Designing a minibinder against DprA-like DNA processing chain A

An arginine projects from a strand of the target, DprA-like DNA processing chain A from Dolichocephalovirinae, into a cluster of acidic side chains on a 92-residue helical minibinder. Every structure and binding effect described here comes from computation rather than measurement.

Target sequence: MLMVITGPRVKIARASVRNVLDILFPDPSQITMISGRAKGTDQFGEDWARDRGAGLIRVPIDDAYDGHNPYTAPKNRNQRMVDLKPQLCVGFPGHGGTNDMLDRCHKAGMTVWEVEFKGGDFEVWQWPNAREPKARLIAAGAH

Starting binder: SPRAEARDQARQIRELLESLRENPGDPEALPKMIAYLAEPLSPGASAEVREIVNDMRDVLADAASRVASGRVTPEDLSDAIAKFEEFEEQLA

Backbone model:
């Protein structure tokens, strides 16, 4: 299964990303993670993939493909990740770039799981979609 | 062995890329490329083999993105094929 990881570049703990991914993917050998190579969430996800034996695809911004504009190049890179037709996007709580990735995945018909941190605990919620019109709790635990 | 399996996968992907270069309009090419990207890692593969397979995925994903956007060229495919020849050699 191809899945996209997205989330903030700062104010995110390595252990939190690892603990959430361990609960979501108890057999990591069955997934391939697509990473945008950003600091923070992307890097911690890549570390998890290496440590747990998940597959990894690394999609950095490519000037020739994505252009040089700092506001549009990351969005063009996000589209290249969606073009690989992943089934799932997992989003850690973040801002602008993370919201673009989640919205882009959702519009493409992918399943979107959003992580919410609540003190030392977390919840993962599936976004409403055409197949399931209500939000659904996927997982919860300590991070 | 996980190394032998990875080498065979590299060969199969190279053959797929060669076939696509010969038939650029093949509608089955992109689904096959995506299927290889989703293939599970062999249990017990060494860190070396796993990193080579991840490098193979990076090259294949770049080619697949070019195919998906209609931007792939014969030169792009020839460059990817050459990289897969090197992966097969590394995994020998």

That arginine is target R58, and its partners are E51, D55 and D58 on the binder's third helix. The binder's second helix rests against target L2, I57 and K85, with a loop joining the two helices. Below, target residues are always labelled as such, and all others belong to the binder. Each variant is built on, and compared with, the best design so far.

The first variant pairs A38G with A68D. A38 in helix 2 rests on target L2, while A68 in helix 3 grazes target D83. Computed binding goes down sharply, and no reliable bound arrangement emerges. Glycine may loosen the helix, and aspartate may repel target D83.

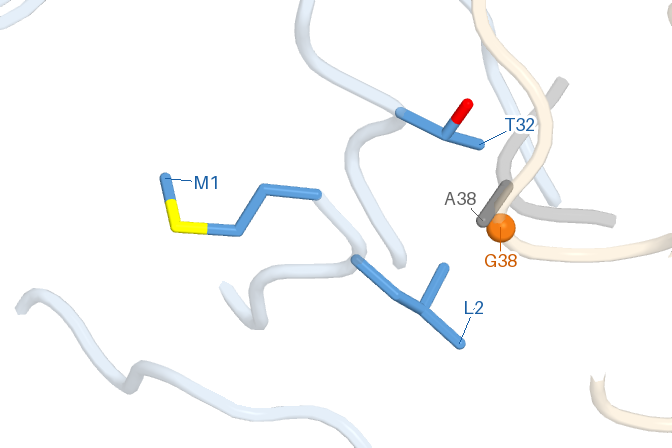
A38G beside target M1, L2 and T32, with the old side chain gray, the new one orange and target residues blue. In every panel, a dashed line is a polar contact in that particular model; a bond that most other predictions lack is treated as absent in the text.

P40Y changes a loop proline lying against target Q30, and D55F replaces a salt bridge partner of target R58. The pair is predicted to be very damaging. The binder cannot be placed with confidence, perhaps because it gives up both loop rigidity and a charge pair.

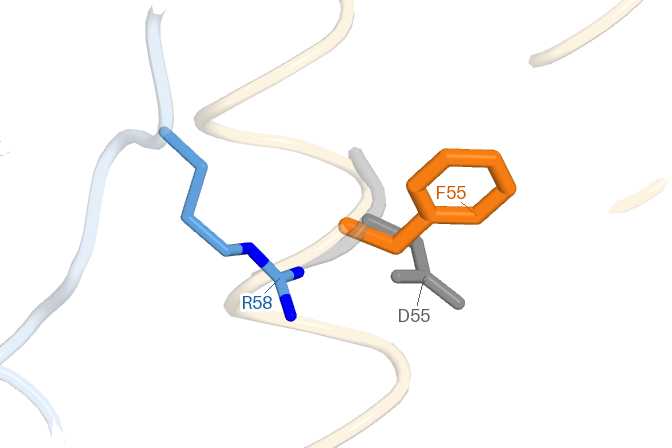
D55F near target R58, overlaid on the earlier pose.

Next come N54Y and A61H in helix 3. N54 hydrogen bonds to the backbone of target L56, and A61 touches target L84. Predicted affinity decreases steeply, leaving the binding geometry uncertain. Either ring could crowd a closely fitting helix.

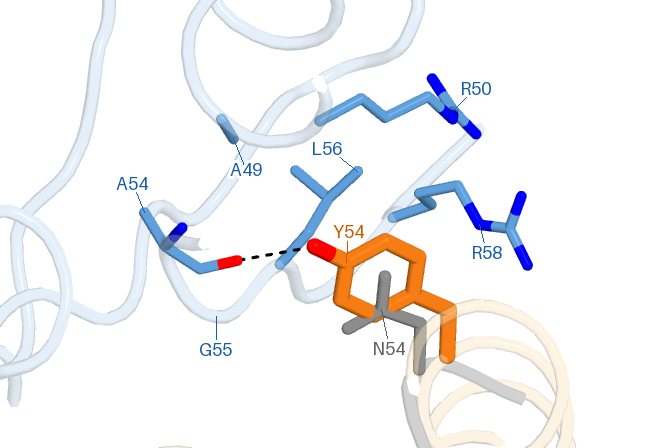
N54Y among target R50, G55, L56 and R58.

P40N and N54K revisit the contacts with target Q30 and L56, respectively. The predicted effect is strongly negative, with no dependable model of the complex. Lysine probably cannot reproduce the short amide's backbone bond, though losing the proline may also matter.

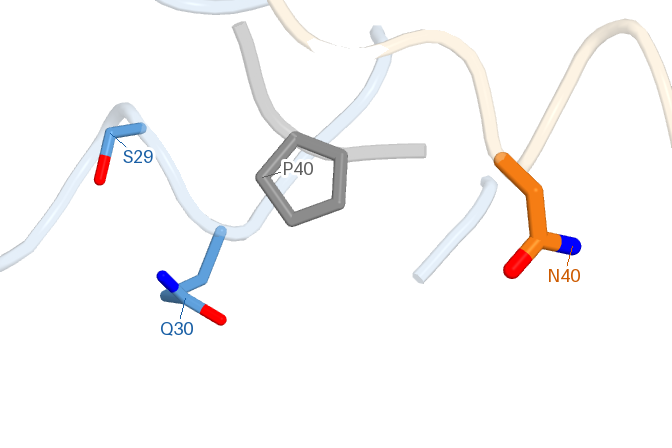
P40N near target S29 and Q30, overlaid on the earlier pose.

I34M alters a helix 2 contact with target K85, while D58Y replaces an aspartate that holds both the charge and the backbone of target R58. Computed binding goes far down. No convincing placement remains, plausibly because tyrosine cannot fill that dual role.

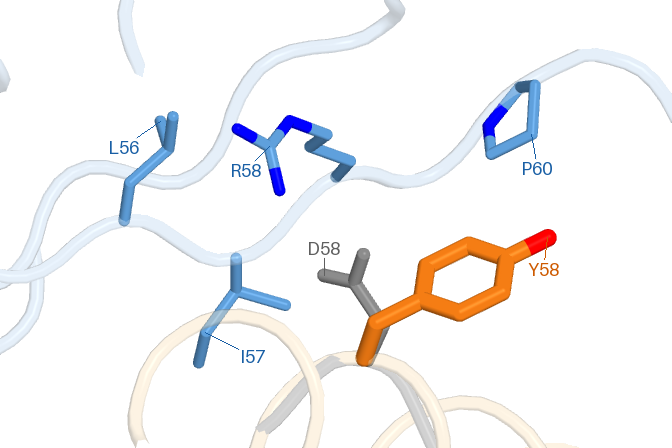
D58Y beside target L56, I57, R58 and P60.

A38K and A61G replace the alanines touching target L2 and L84. This is expected to reduce affinity greatly. K38 still reaches target L2, but neighboring L37 no longer does, and G61 hardly meets target L84. Lysine may nudge helix 2 aside while glycine removes useful packing.

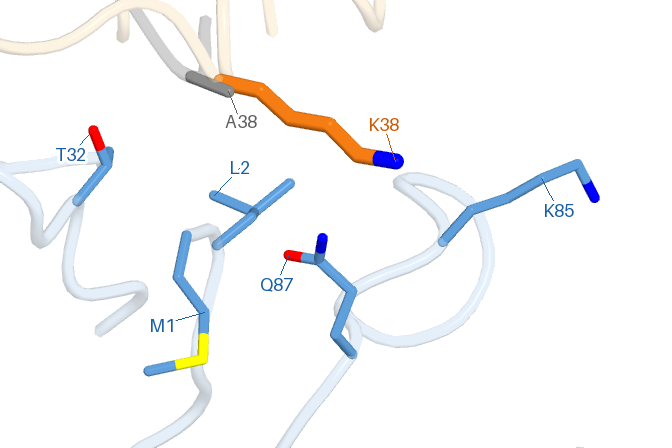
A38K near target L2, T32 and K85.

In helix 3, R50S removes an arginine bonded to the backbone of the target's own R50, and R57Q shortens one lying on target I57. Predicted affinity decreases markedly. The binder shifts: S50 has no lasting partner, Q57 only brushes target R58, and I34 and L37 lose contacts. The long side chains may help set the binder's orientation.

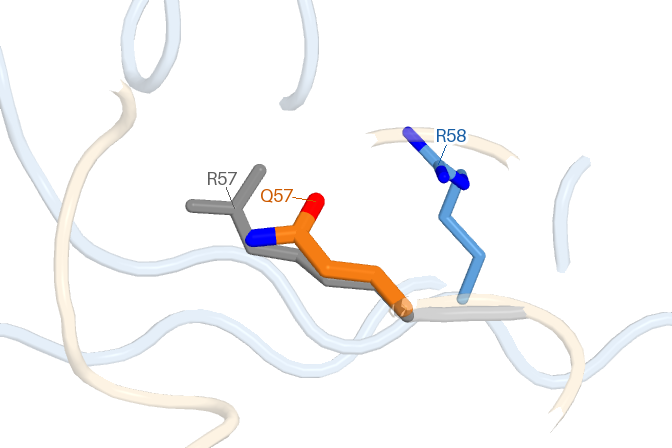
R57Q near target R58, with the old binder overlaid on the new pose.

S69A and R71Q sit where helix 3 gives way to a loop. S69 skims target Y65, and R71 lies against it. The predicted effect is negative. A69 makes no stable contact and Q71 scarcely reaches the tyrosine, suggesting that covering this ring is useful.

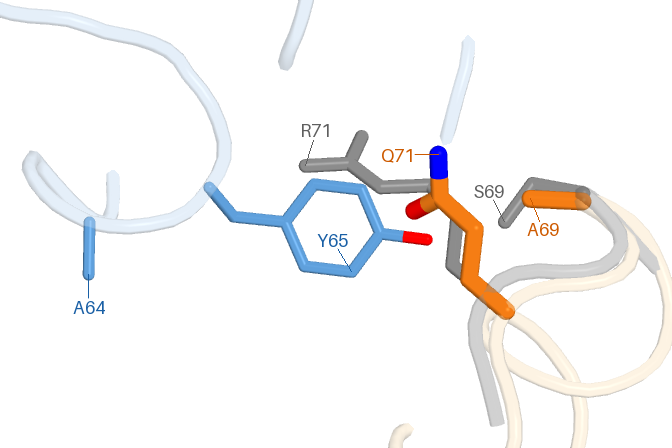
R71Q and S69A beside target A64 and Y65.

A38V enlarges the alanine on target L2, and L41Y replaces a loop leucine resting on target G55. Together they are predicted to be highly damaging. V38 keeps its contact, but Y41 merely grazes target S29, and packing is lost between L37 and target L2 and between N54 and target L56. Added bulk may unseat these neighbors.

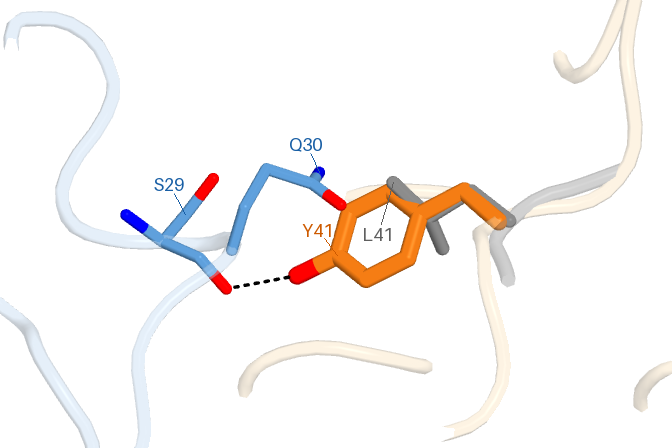
L41Y near target S29 and Q30, with the old binder overlaid on the new pose.

E51D shortens the glutamate bridging target R50 and R58, while N54K replaces the amide bonded to target L56. Computed binding goes down heavily, and the complex has no well-defined structure. Both variants containing N54K fare badly, which casts suspicion on lysine without isolating it.

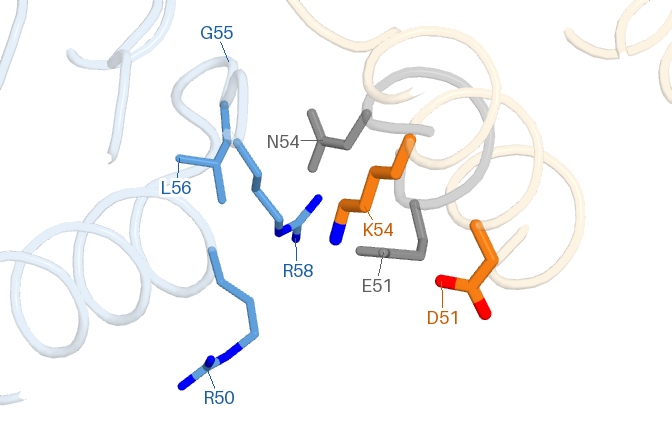
N54K and E51D among target R50, L56 and R58.

L41Q and G44E both fall in the loop, where L41 touches target G55 and G44 has no regular partner. Predicted affinity increases, and both substitutions are carried forward. Q41 forms a backbone-to-backbone hydrogen bond with target S29 and nestles against target S29, G53, A54 and G55, while A61 gains contact with target I57. E44 stays unengaged, so a better fit at position 41 is the likelier explanation, though an unproven one.

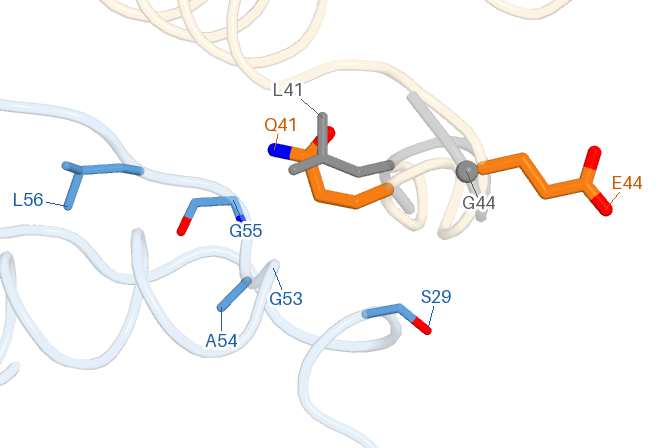
L41Q and G44E with target S29, G53, A54 and G55.

A38D and S65D introduce acids where alanine meets target L2 and a helix 3 serine bonds to the backbone of target R80. The combination is expected to reduce affinity severely. No trustworthy pose results. Burying a charge against leucine is probably costly, and aspartate cannot donate a hydrogen bond as serine's hydroxyl can.

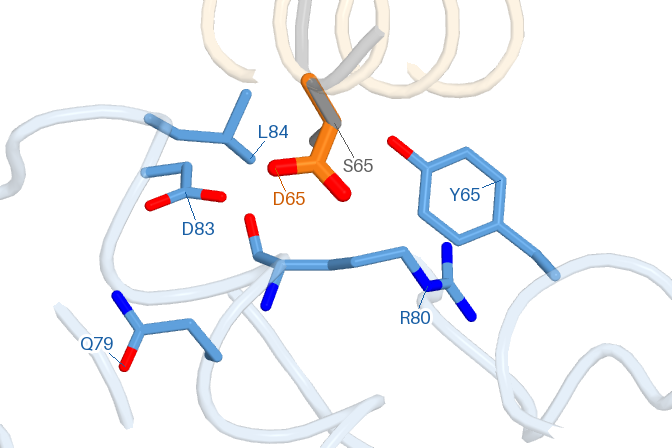
S65D near target Y65, R80 and D83, overlaid on the earlier pose.

Q41Y replaces the glutamine lying between target S29 and G55, and R66V shortens a helix 3 arginine on target Y65. The predicted effect is large and negative. Y41 touches only target S29, V66 disengages, and E51 loses its salt bridge to target R50. As with the earlier Y41, both L37 and N54 lose packing, so the ring may fit poorly here.

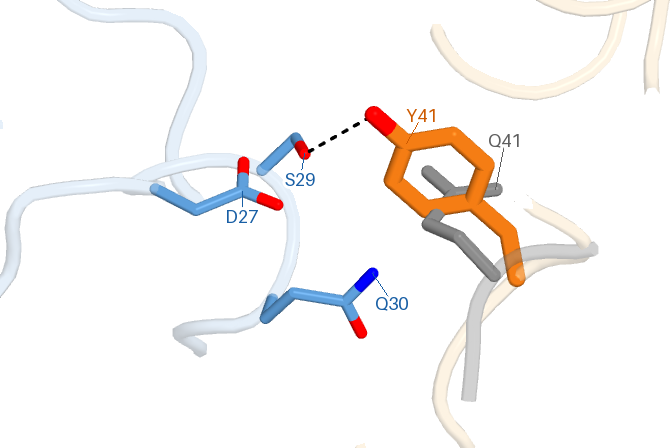
Q41Y near target D27, S29 and Q30, with the old binder overlaid on the new pose.

I34M returns with S65F, changing the contacts with target K85 and the backbone of target R80. Computed binding goes down substantially. M34 settles on target L84 and F65 on target Y65 and R80, but the serine's hydrogen bond is gone, L37 leaves target L2, and A61 leaves target I57. New contacts, including some in the loop, apparently cannot compensate.

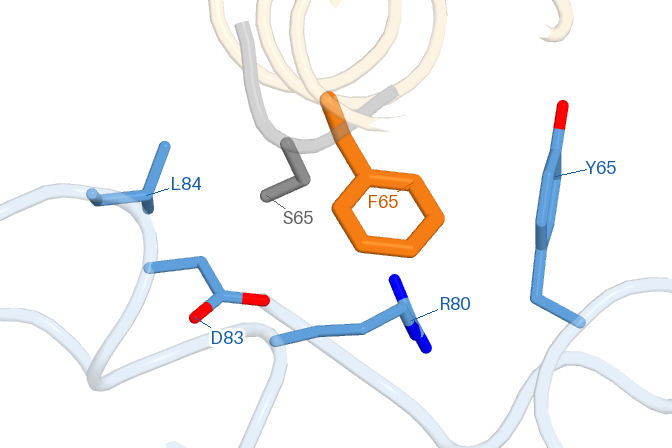
S65F among target Y65, R80, D83 and L84.

Q9R changes a helix 1 residue with no consistent target contact, while Q41N shortens the amide lying along target G53, A54 and G55. This is expected to enhance affinity, and both substitutions join the best design so far. N41 keeps the backbone bond to target S29 and adds hydrogen bonds to the backbones of target G53 and A54. The shorter side chain seems to position its amide better. R9 finds no partner, although an indirect contribution remains possible.

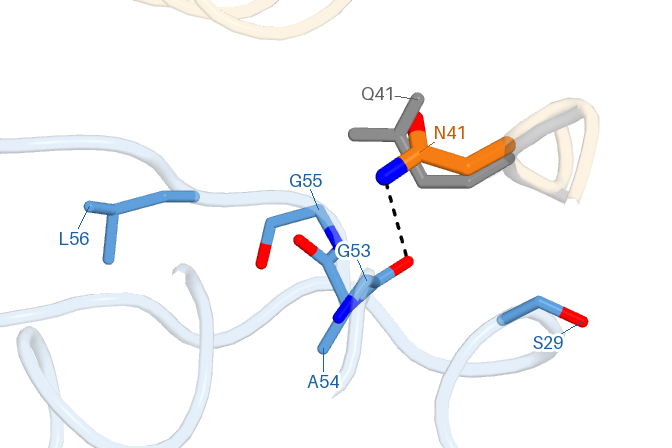
Q41N beside target S29, G53, A54 and G55.

A61V enlarges the alanine against target I57 and L84, and D62W removes a negative charge close to the target's own D62. Predicted affinity decreases greatly. Both new side chains make only glancing contacts, and L37 loses its hold on target L2 and T32. Any relief from repulsion appears outweighed by a poorer fit.

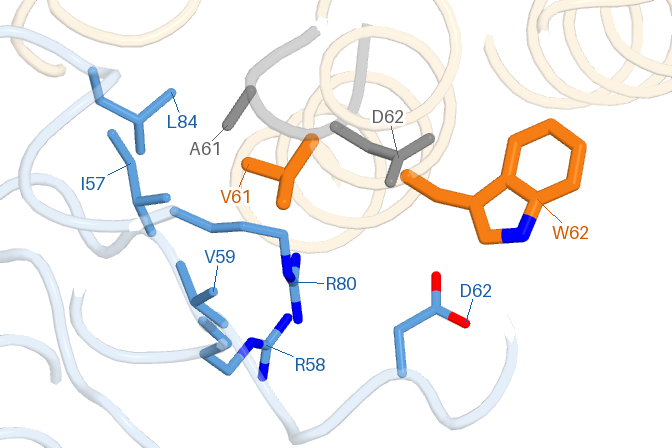
A61V and D62W near target I57, V59, D62 and L84.

D55Q neutralizes a salt bridge partner of target R58, and R57Y replaces the arginine on target I57. The variant is predicted to be severely damaging. The binder moves, neither new residue holds a contact, and helix 2 rearranges its packing. Both variants that replace R57 shift the pose, hinting that it helps align the helix.

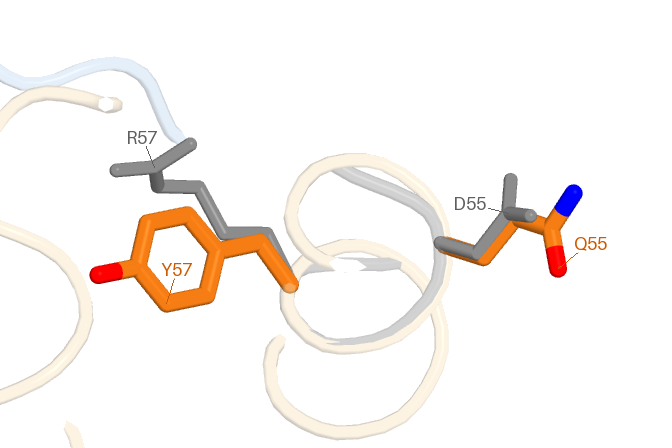
R57Y and D55Q, with the old binder overlaid on the new pose.

L37Y and A61Y place rings on the hydrophobic patch. L37 touches target L2 and I57 and bonds through its backbone to target T32, while A61 meets target I57 and L84. Computed binding goes down. Both tyrosines pack broadly, and Y61 bonds to the backbones of target R80 and M81. However, the bond to target T32 disappears, along with I34's packing and S65's bond to target R80. The rings seem to displace more than they contribute.

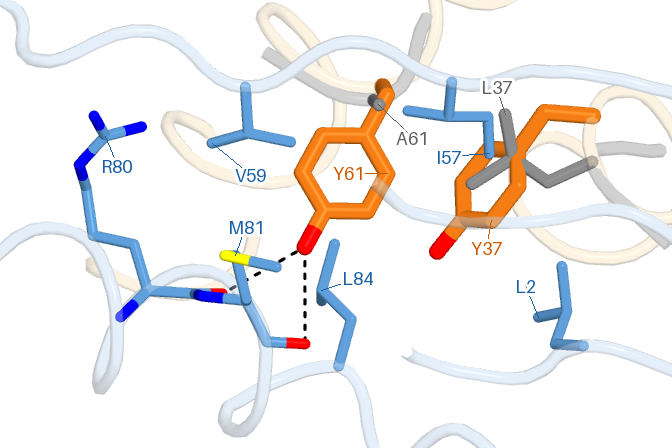
A61Y and L37Y among target L2, I57, R80, M81 and L84.

The best design overall carries Q9R, L41N (by way of glutamine) and G44E, and its predicted affinity is far higher than that of the starting binder.

Final binder: SPRAEARDRARQIRELLESLRENPGDPEALPKMIAYLAEPNSPEASAEVREIVNDMRDVLADAASRVASGRVTPEDLSDAIAKFEEFEEQLA

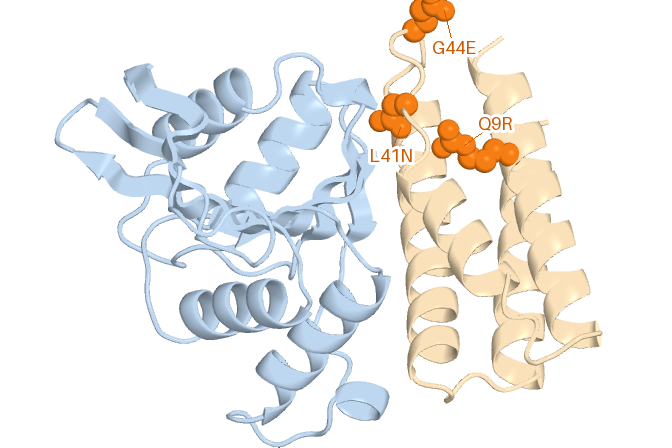
The final complex, with the target pale blue, the binder pale orange and side chains that differ from the start as orange spheres.

For this target, the predictions favor a binder that combines backbone hydrogen bonds with matching charge. That means a short amide at position 41 for the turn at target G53 and A54, another at 54 for target L56, and serine at 65 for target R80. Acids at 51, 55 and 58 surround target R58. Aliphatic side chains at 34 and 37 and alanines at 38 and 61 cover target L2, I57 and L84, while arginines at 50 and 57 line the interface and those at 66 and 71 cover target Y65.

Because substitutions come in pairs, these individual preferences remain inferences. The predictions argue against tyrosine at 41, against replacing the interface alanines or the acids around target R58, and against bulky additions that gain contacts of their own while pulling I34 or L37 off the target.